Side-chain preferences of a nanobody designed against a bacterial plasmid stabilization protein

The starting design is a 126-residue nanobody modeled against a bacterial plasmid stabilization protein. Every structure and binding outcome described here is computed rather than measured.

Target sequence: MIISYSKTFEKKFSRYDKKLQEKIFQAIQNLPDGDVKKLTGNDIPPIYRMRVSKYRILFHMNEEEIKILKVDSRGDVYK

Starting nanobody sequence: QVQLVESGGALVQPGGSLRLSCAASGFTSNYFQIRWYRQAPGKEREWVAAIFLSDGTTTYEDSVKGRFTISRDDARNTVYLQMNSLKPEDTAVYYCAARDAEFDPVTRIFILYDHWGQGTQVTVSS

Computed backbone of the complex, before any changes:
């Protein structure tokens, strides 16, 4: 399973403190498992949401790869 | 290369308990997580639980939370899955897997890599 990160994710992630970064990273390392839900819509590839504490991580996923798109607080990640 | 051997699978009655073991042996590895999966007849393999080896953090699939507990005995290089309040739907072949990762700092690509055991059968039936 290949995991890549968007520049949007990296920029936001870099501003979080070390403890939060470690928690988010552990959740990413558990993908595709964990607190994950497929978002409704017709996106190709489909968009998924993972919860980590009060934060949300959006990603694309198929059989071979995951691309991490965004991280933010619950409401802001959808903007 | 790590070798994983599951044991402890058995026939148990509904409501019973069982402890599975995942013994790791062999080569030096950079694996960071031990995971349990199960596969029931005619179904896809599903993730059950995982433990991070650095700090002991555990995670569980929702249907087993509160009933299953993953733990580690570092002295024996063994990870356990304690299964309580077993139901017929828990019937499956249970697999442990060691998860490793490769990170390329130039491309910033992260590759997750699982090494599988052979499986142990758990049957919950009267």
């Amino acid at each position: 399973m290949i995991i890549s990160y968007s520049k949007t994710f990296e920029k936001k992630f870099s501003r979080y403190d070390k403890k939060l970064q470690e928690k988010i990273f552990q959740a990413i390392q558990n993908l595709p498992d964990g607190d994950v839900k497929k978002l409704t819509g017709n996106d190709i590839p489909p968009i998924y949401r993972m919860r980590v504490s009060k934060y949300r991580i959006l990603f694309h996923m198929n059989e071979e790869e995951i691309k991490i798109l965004k991280v933010d607080s619950r409401g802001d990640v959808y903007k | 290369q790590v070798q994983l051997v599951e044991s402890g699978g058995a026939l148990v009655q509904p409501g019973g308990s069982l402890r599975l073991s995942c013994a790791a042996s062999g080569f030096t590895s950079n694996y960071f997580q031990i995971r349990w999966y199960r596969q029931a007849p005619g179904k896809e393999r599903e993730w059950v639980a995982a433990i991070f080896l650095s700090d002991g953090t555990t995670t569980y699939e929702d249907s087993v939370k509160g009933r299953f507990t993953i733990s580690r005995d570092d002295a024996r290089n063994t990870v356990y899955l304690q299964m309580n309040s077993l139901k017929p739907e828990d019937t499956a072949v249970y697999y442990c897997a060691a998860r490793d990762a490769e990170f390329d700092p130039v491309t910033r690509i992260f590759i997750l890599y699982d090494h599988w055991g052979q499986g142990t059968q758990v049957t919950v039936s009267s």

The nanobody sits across two neighboring surfaces. Its CDR3 runs along the target's N-terminal strand, where binder F110 and L112 form backbone hydrogen bonds with target I3 and M1, and binder R108 reaches target E10. The second surface is the target helix bearing F25, Q26, Q29 and N30, together with the loop that follows. Binder F32, F52 and D55 meet the helix, R35 and R99 span helix and loop, and framework W47 rests against target D33 and G34. Each step mutates the current lead, initially this design, and is compared with it.

Step 1. With R99S, R108Y and F110M together in CDR3, predicted engagement of the target wanes. The mutations remove the arginine that hydrogen-bonds to the backbone of target Q29 and L31, the charge paired with target E10, and the ring lying against target I3, F25 and Q29. The variant cannot be placed reliably, and no single mutation can be blamed.

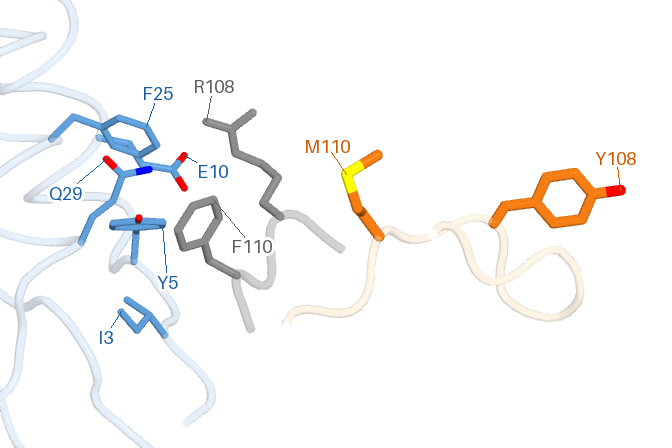
F110M and R108Y laid onto the earlier pose near target I3, E10 and F25, with old side chains gray, new ones orange and target residues blue. Throughout, dashed lines are the polar contacts of just the one model drawn; some don't hold up in repeat predictions, and the text doesn't count them.

Step 2. The predicted affinity of the F52S variant comes out behind the current lead. In CDR2, F52 covers target Q26 and Q29. Serine probably offers too little surface to those long side chains, and the variant has no dependable pose.

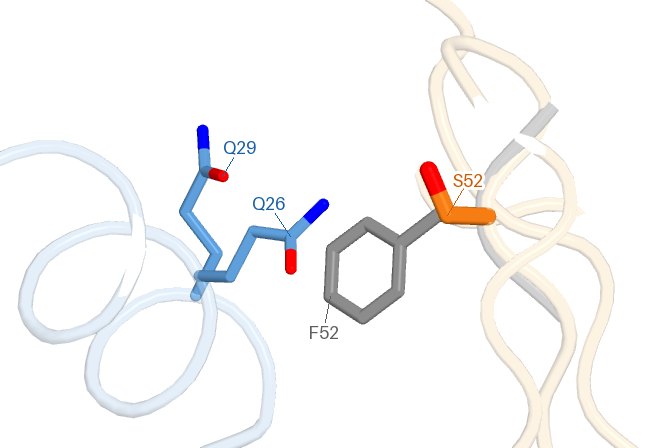
F52S laid onto the earlier pose, beside target Q26 and Q29.

Step 3. Modeling suggests that F52Y loosens binding. Tyrosine keeps the ring that meets target Q26 and Q29 but adds a hydroxyl, which may be costly to bury against the helix. Its placement is too uncertain to confirm this.

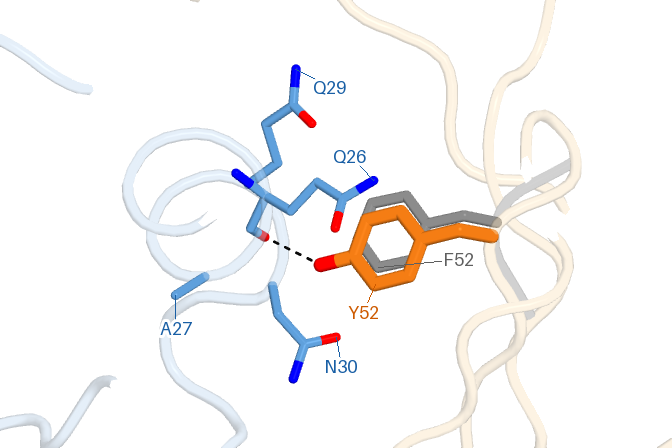
F52Y with target Q26, A27, Q29 and N30.

Step 4. Computed engagement weakens with I109T. This CDR3 isoleucine only grazes target I2 and I3, and the threonine variant yields no trustworthy pose, so the contacts leave the loss unexplained.

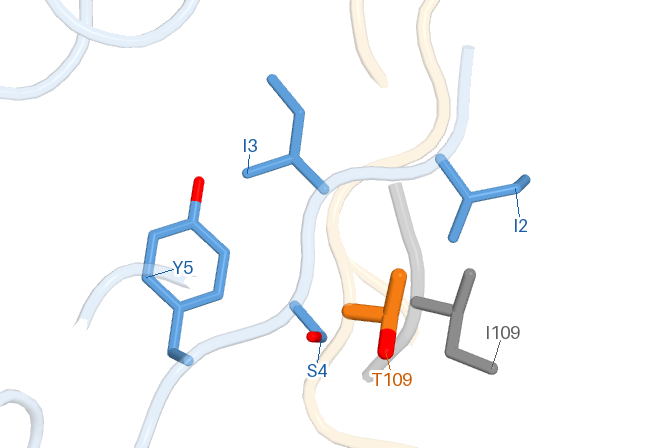
I109T alongside target I2, I3, S4 and Y5.

Step 5. The variant combining F52L, R99K and F110Y trails the current lead in predicted affinity. It removes the ring over target Q26 and Q29, reduces the hydrogen-bond donors available to the target backbone, and adds a hydroxyl near nonpolar target I3 and F25. Any of these could matter, and the new contacts cannot be assigned.

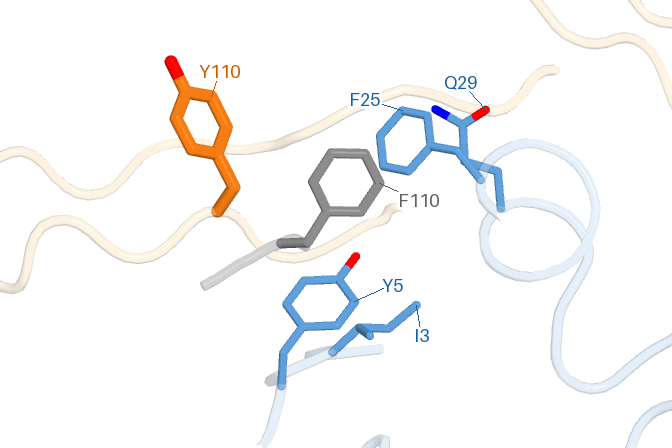
F110Y laid onto the earlier pose, among target I3, Y5, F25 and Q29.

Step 6. The model indicates that F52V loosens binding. Valine is hydrophobic but short, and no reliable arrangement replaces the packing on target Q26 and Q29. Taken with serine and tyrosine, it suggests that this site prefers a broad ring without a polar tip.

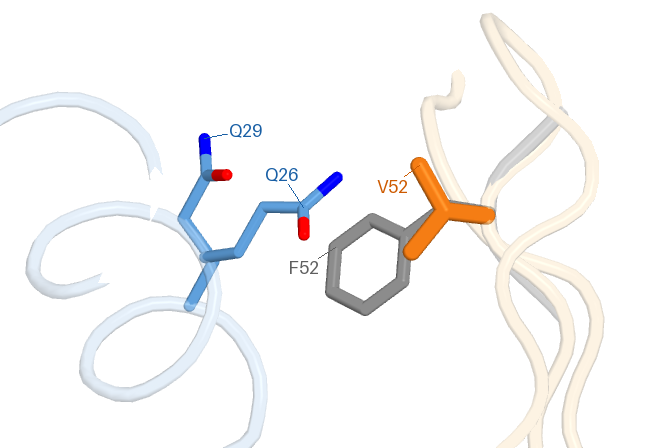
F52V laid onto the earlier pose, facing target Q26 and Q29.

Step 7. Engagement by the R99F variant is predicted to decline. Arginine donates hydrogen bonds to the backbone of target Q29 and L31, where the helix ends and carbonyl groups tend to be exposed. A phenyl ring cannot do so, which may explain why the variant finds no well-defined position.

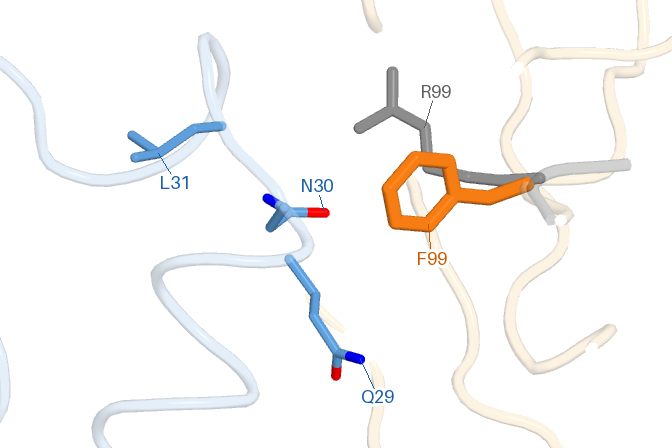
R99F laid onto the earlier pose, near target Q29, N30 and L31.

Step 8. The predicted affinity of the F110L variant comes out far ahead of the current lead. Leucine keeps the backbone hydrogen bond to target I3 and the packing against I3 and F25. It gives up target Q29, which binder L112 now contacts. The smaller side chain plausibly lets CDR3 settle more comfortably between strand and helix. F110L is carried forward.

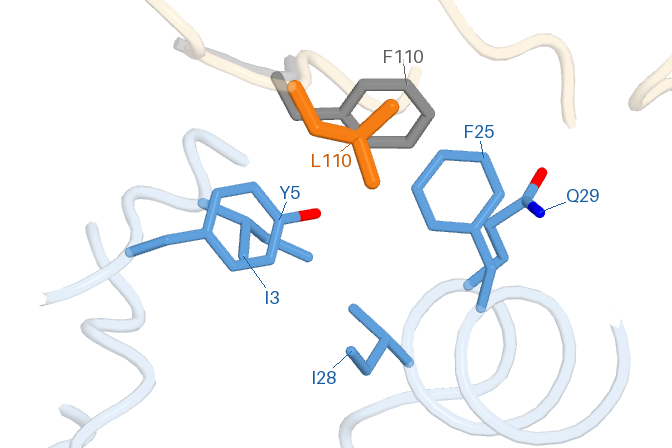
F110L among target I3, Y5, F25, I28 and Q29.

Step 9. The modeled complex suggests that D55N, T57S and E102T together leave binding about the same. In CDR2, the hydrogen bond from position 55 to target Q26 fades to a marginal contact, while position 57 brushes Q26 before and after. Neither residue at CDR3 position 102 makes lasting contact. The hydrogen bond appears dispensable in this combination, and the current lead stays.

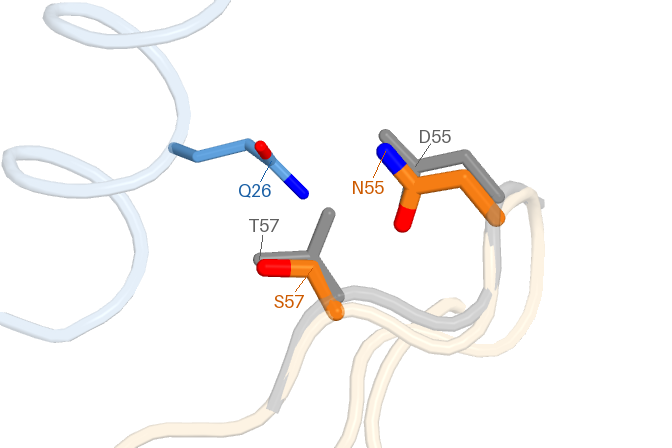
D55N and T57S beside target Q26.

Step 10. With Y31W, A101Y and L110I, predicted engagement falls sharply. In CDR1, Y31 lies against target F25 and Q29, whereas tryptophan only skims Q29. Binder Y101 reaches F25 where alanine had grazed Q29, and I110 keeps its backbone bond but trades packing on target I3 for Y5. The pose shifts and the salt bridge from binder R108 to target E10 breaks, perhaps because the new shapes crowd one another around F25.

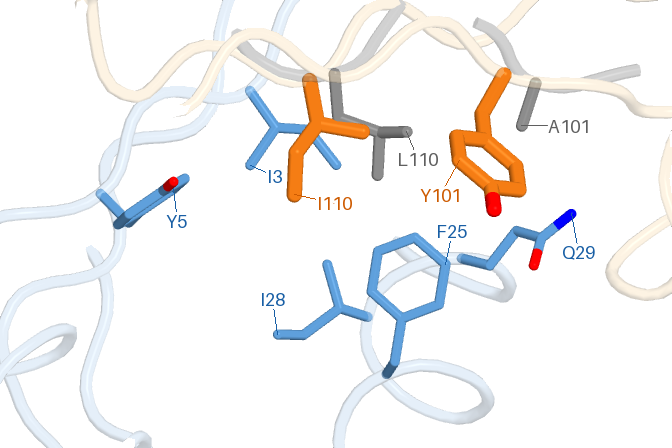
L110I and A101Y with target I3, Y5, F25 and Q29.

Step 11. The R35T variant falls far behind the current lead in computed affinity. From CDR1, R35 forms a hydrogen bond with target N30 and a salt bridge with target D33. Threonine has neither the reach nor the charge, and the complex becomes poorly defined, suggesting that this arginine is an anchor.

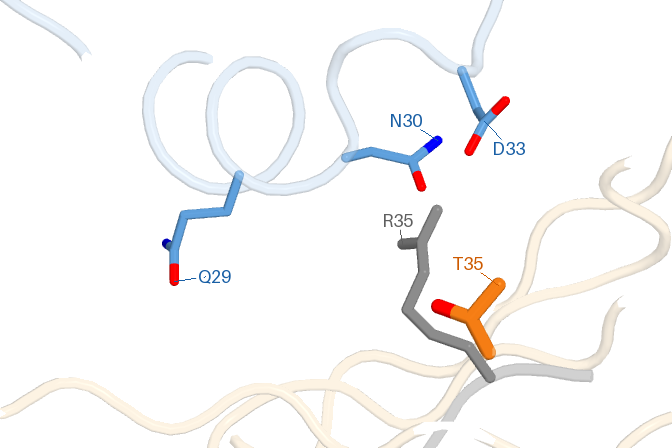
R35T laid onto the earlier pose, near target Q29, N30 and D33.

Step 12. Y31W alone makes little difference to modeled binding. The tyrosine's packing against target F25 and Q29 disappears, and binder F52 also loses Q29. The mutation is not kept, but its tolerance suggests that the loss in step 10 involves the other mutations, alone or in combination with it.

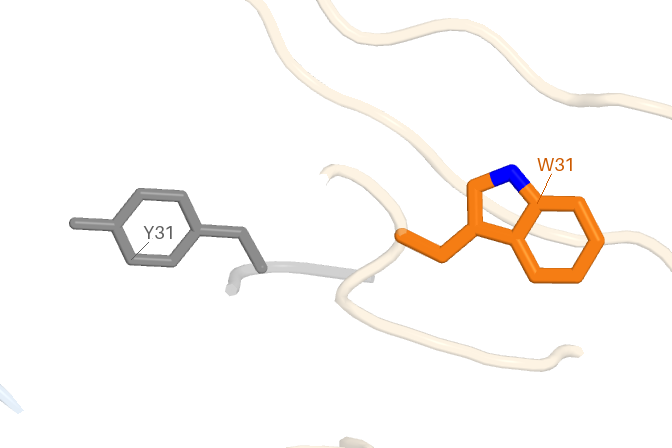
Y31W with the old binder laid onto the new pose and no target residue close enough to draw.

Step 13. Predicted engagement intensifies with F32N, I34M and I111T. In the current lead, binder F32 no longer holds a steady contact, whereas asparagine at this CDR1 position hydrogen-bonds to target Q29. Binder position 34 stays out of the interface, and position 111 remains in glancing contact with target M1 and I2. The new bond is a plausible cause, since amides both donate and accept hydrogen bonds, but no variant isolates it. All three mutations are carried forward.

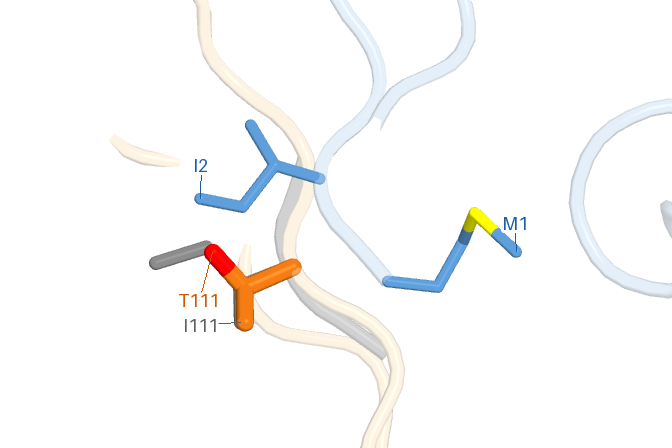
I111T next to target M1 and I2.

Step 14. The expected affinity of the Y113K variant comes out ahead of the current lead. Neither side chain at this CDR3 position contacts the target consistently, although binder T57 now packs against target Q26. The benefit may be indirect, and the contacts do not establish its cause. Y113K is carried forward.

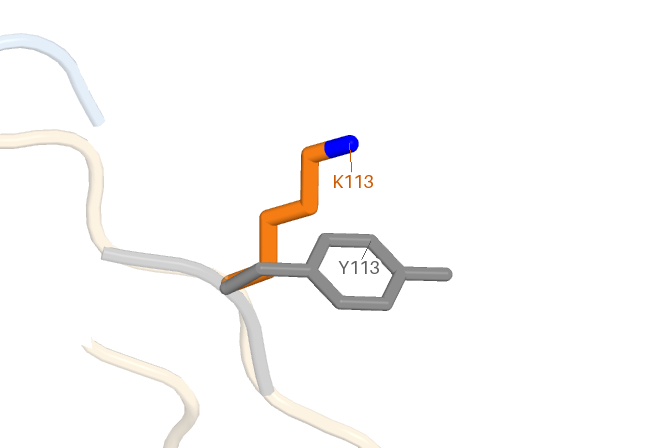
Y113K, with no target residue close enough to draw.

Step 15. The modeled complex suggests that L112Y loosens binding. Tyrosine preserves the backbone bond to target M1 and the packing on M1 and I3, but exchanges contact with target Q29 for a hydrogen bond to the backbone of target L31. Binder T111 also gains packing on target I2. These additions apparently fail to offset the loss of leucine's fit.

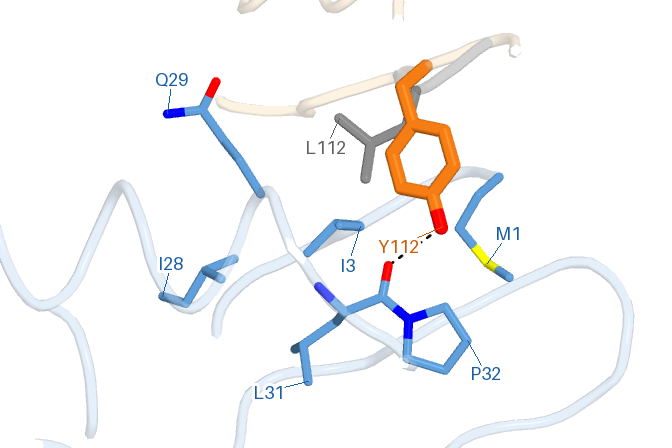
L112Y among target M1, I3, Q29 and L31.

Step 16. Computed engagement persists essentially unchanged with F103V. The CDR3 phenylalanine rests on target Y5, while valine only brushes target F25. The aromatic contact therefore seems optional, and the current lead is retained.

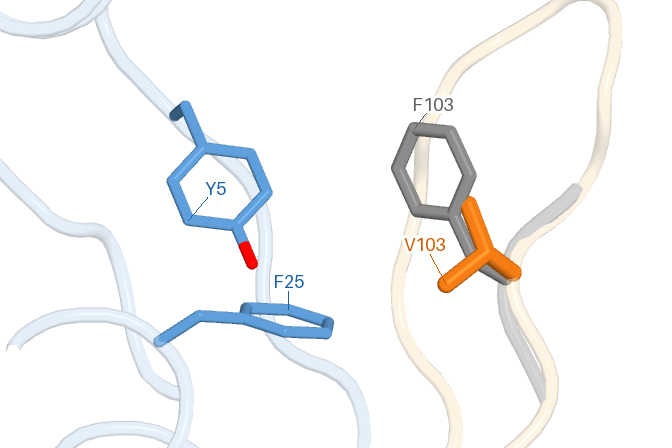
F103V with target Y5 and F25.

Step 17. The F103P variant comes out behind the current lead in predicted affinity. Contact with target Y5 vanishes, and binder L112 loses target Q29. Because valine gives up Y5 without penalty, the likelier cause is proline's constraint on the CDR3 backbone.

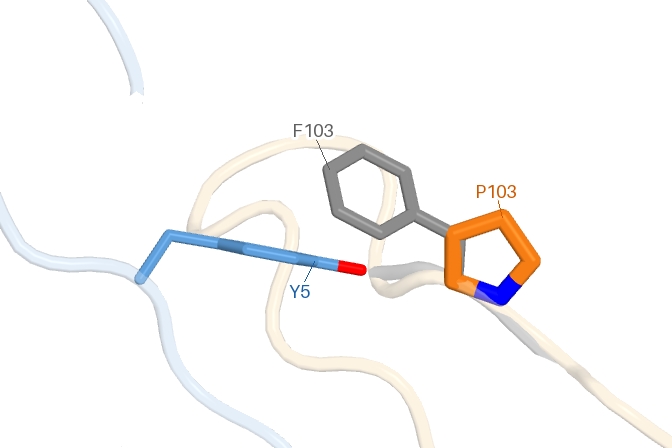
F103P beside target Y5.

Step 18. Together, T59I, L110I and L112Y greatly loosen modeled binding. In CDR2, I59 turns a faint contact with target N30 into packing. Binder I110 loses target Y5, and Y112 again swaps target Q29 for a bond to the L31 backbone. Binder Y37, W47 and R108 gain contacts with target D33, N30 and Y5 respectively, but R108 loses its salt bridge to target E10. That bridge breaks in both variants containing L110I, which hints that branching near the backbone suits position 110 poorly, although the mutation is never tested alone.

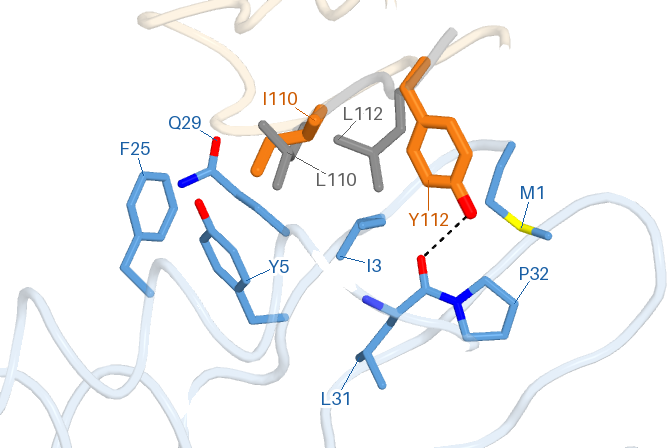
L110I and L112Y with target M1, I3, Y5, F25, Q29 and L31.

Step 19. Predicted engagement drops steeply with R35H, F52L and T57L. Histidine is shorter than arginine and mostly neutral, so it is unlikely to preserve the bonds to target N30 and D33. The two leucines replace residues that pack on target Q26 and, for F52, Q29. No credible pose emerges, and the three effects cannot be separated.

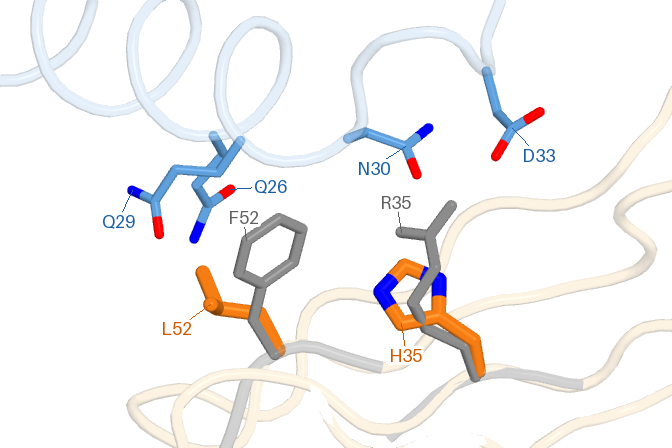
F52L and R35H laid onto the earlier pose, near target Q26, Q29, N30 and D33.

The best design in the series is that of step 14, carrying F32N, I34M, F110L, I111T and Y113K. It is predicted to bind far better than the start, and its interface is modeled with confidence.

Final nanobody sequence: QVQLVESGGALVQPGGSLRLSCAASGFTSNYNQMRWYRQAPGKEREWVAAIFLSDGTTTYEDSVKGRFTISRDDARNTVYLQMNSLKPEDTAVYYCAARDAEFDPVTRILTLKDHWGQGTQVTVSS

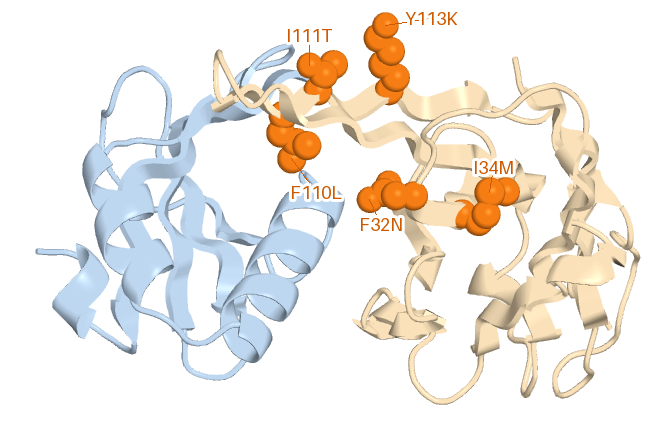
The whole final complex, with the target pale blue, the binder pale orange and side chains that differ from the start as orange spheres.

Along the target's N-terminal strand, the predictions favor a CDR3 that pairs backbone to backbone with M1 and I3 and presents leucines at binder positions 110 and 112. Leucine at 110, against target I3, Y5 and F25, is strongly preferred to phenylalanine. On the helix and following loop, they favor phenylalanine at binder 52 over target Q26 and Q29, arginine at 35 for target N30 and D33, and arginine at 99 for the target backbone. Isoleucine at binder 109 and lekker-free lysine at 113 are also preferred, for less evident reasons. Support for binder N32 facing target Q29, and for R108 facing target E10, comes only from combined mutations.

The predictions disfavor shrinking or hydroxylating binder F52, removing the arginine at 35 or 99, and placing tyrosine at 112 or proline at 103, with isoleucine at 110 also suspect. Binder positions 31, 55, 57 and 102 tolerate the changes seen in the neutral steps, as does 103 with valine. Overall, the models favor well-fitting leucines at the strand and long, charged hydrogen-bond donors at the end of the helix over bulkier side chains that merely add contacts.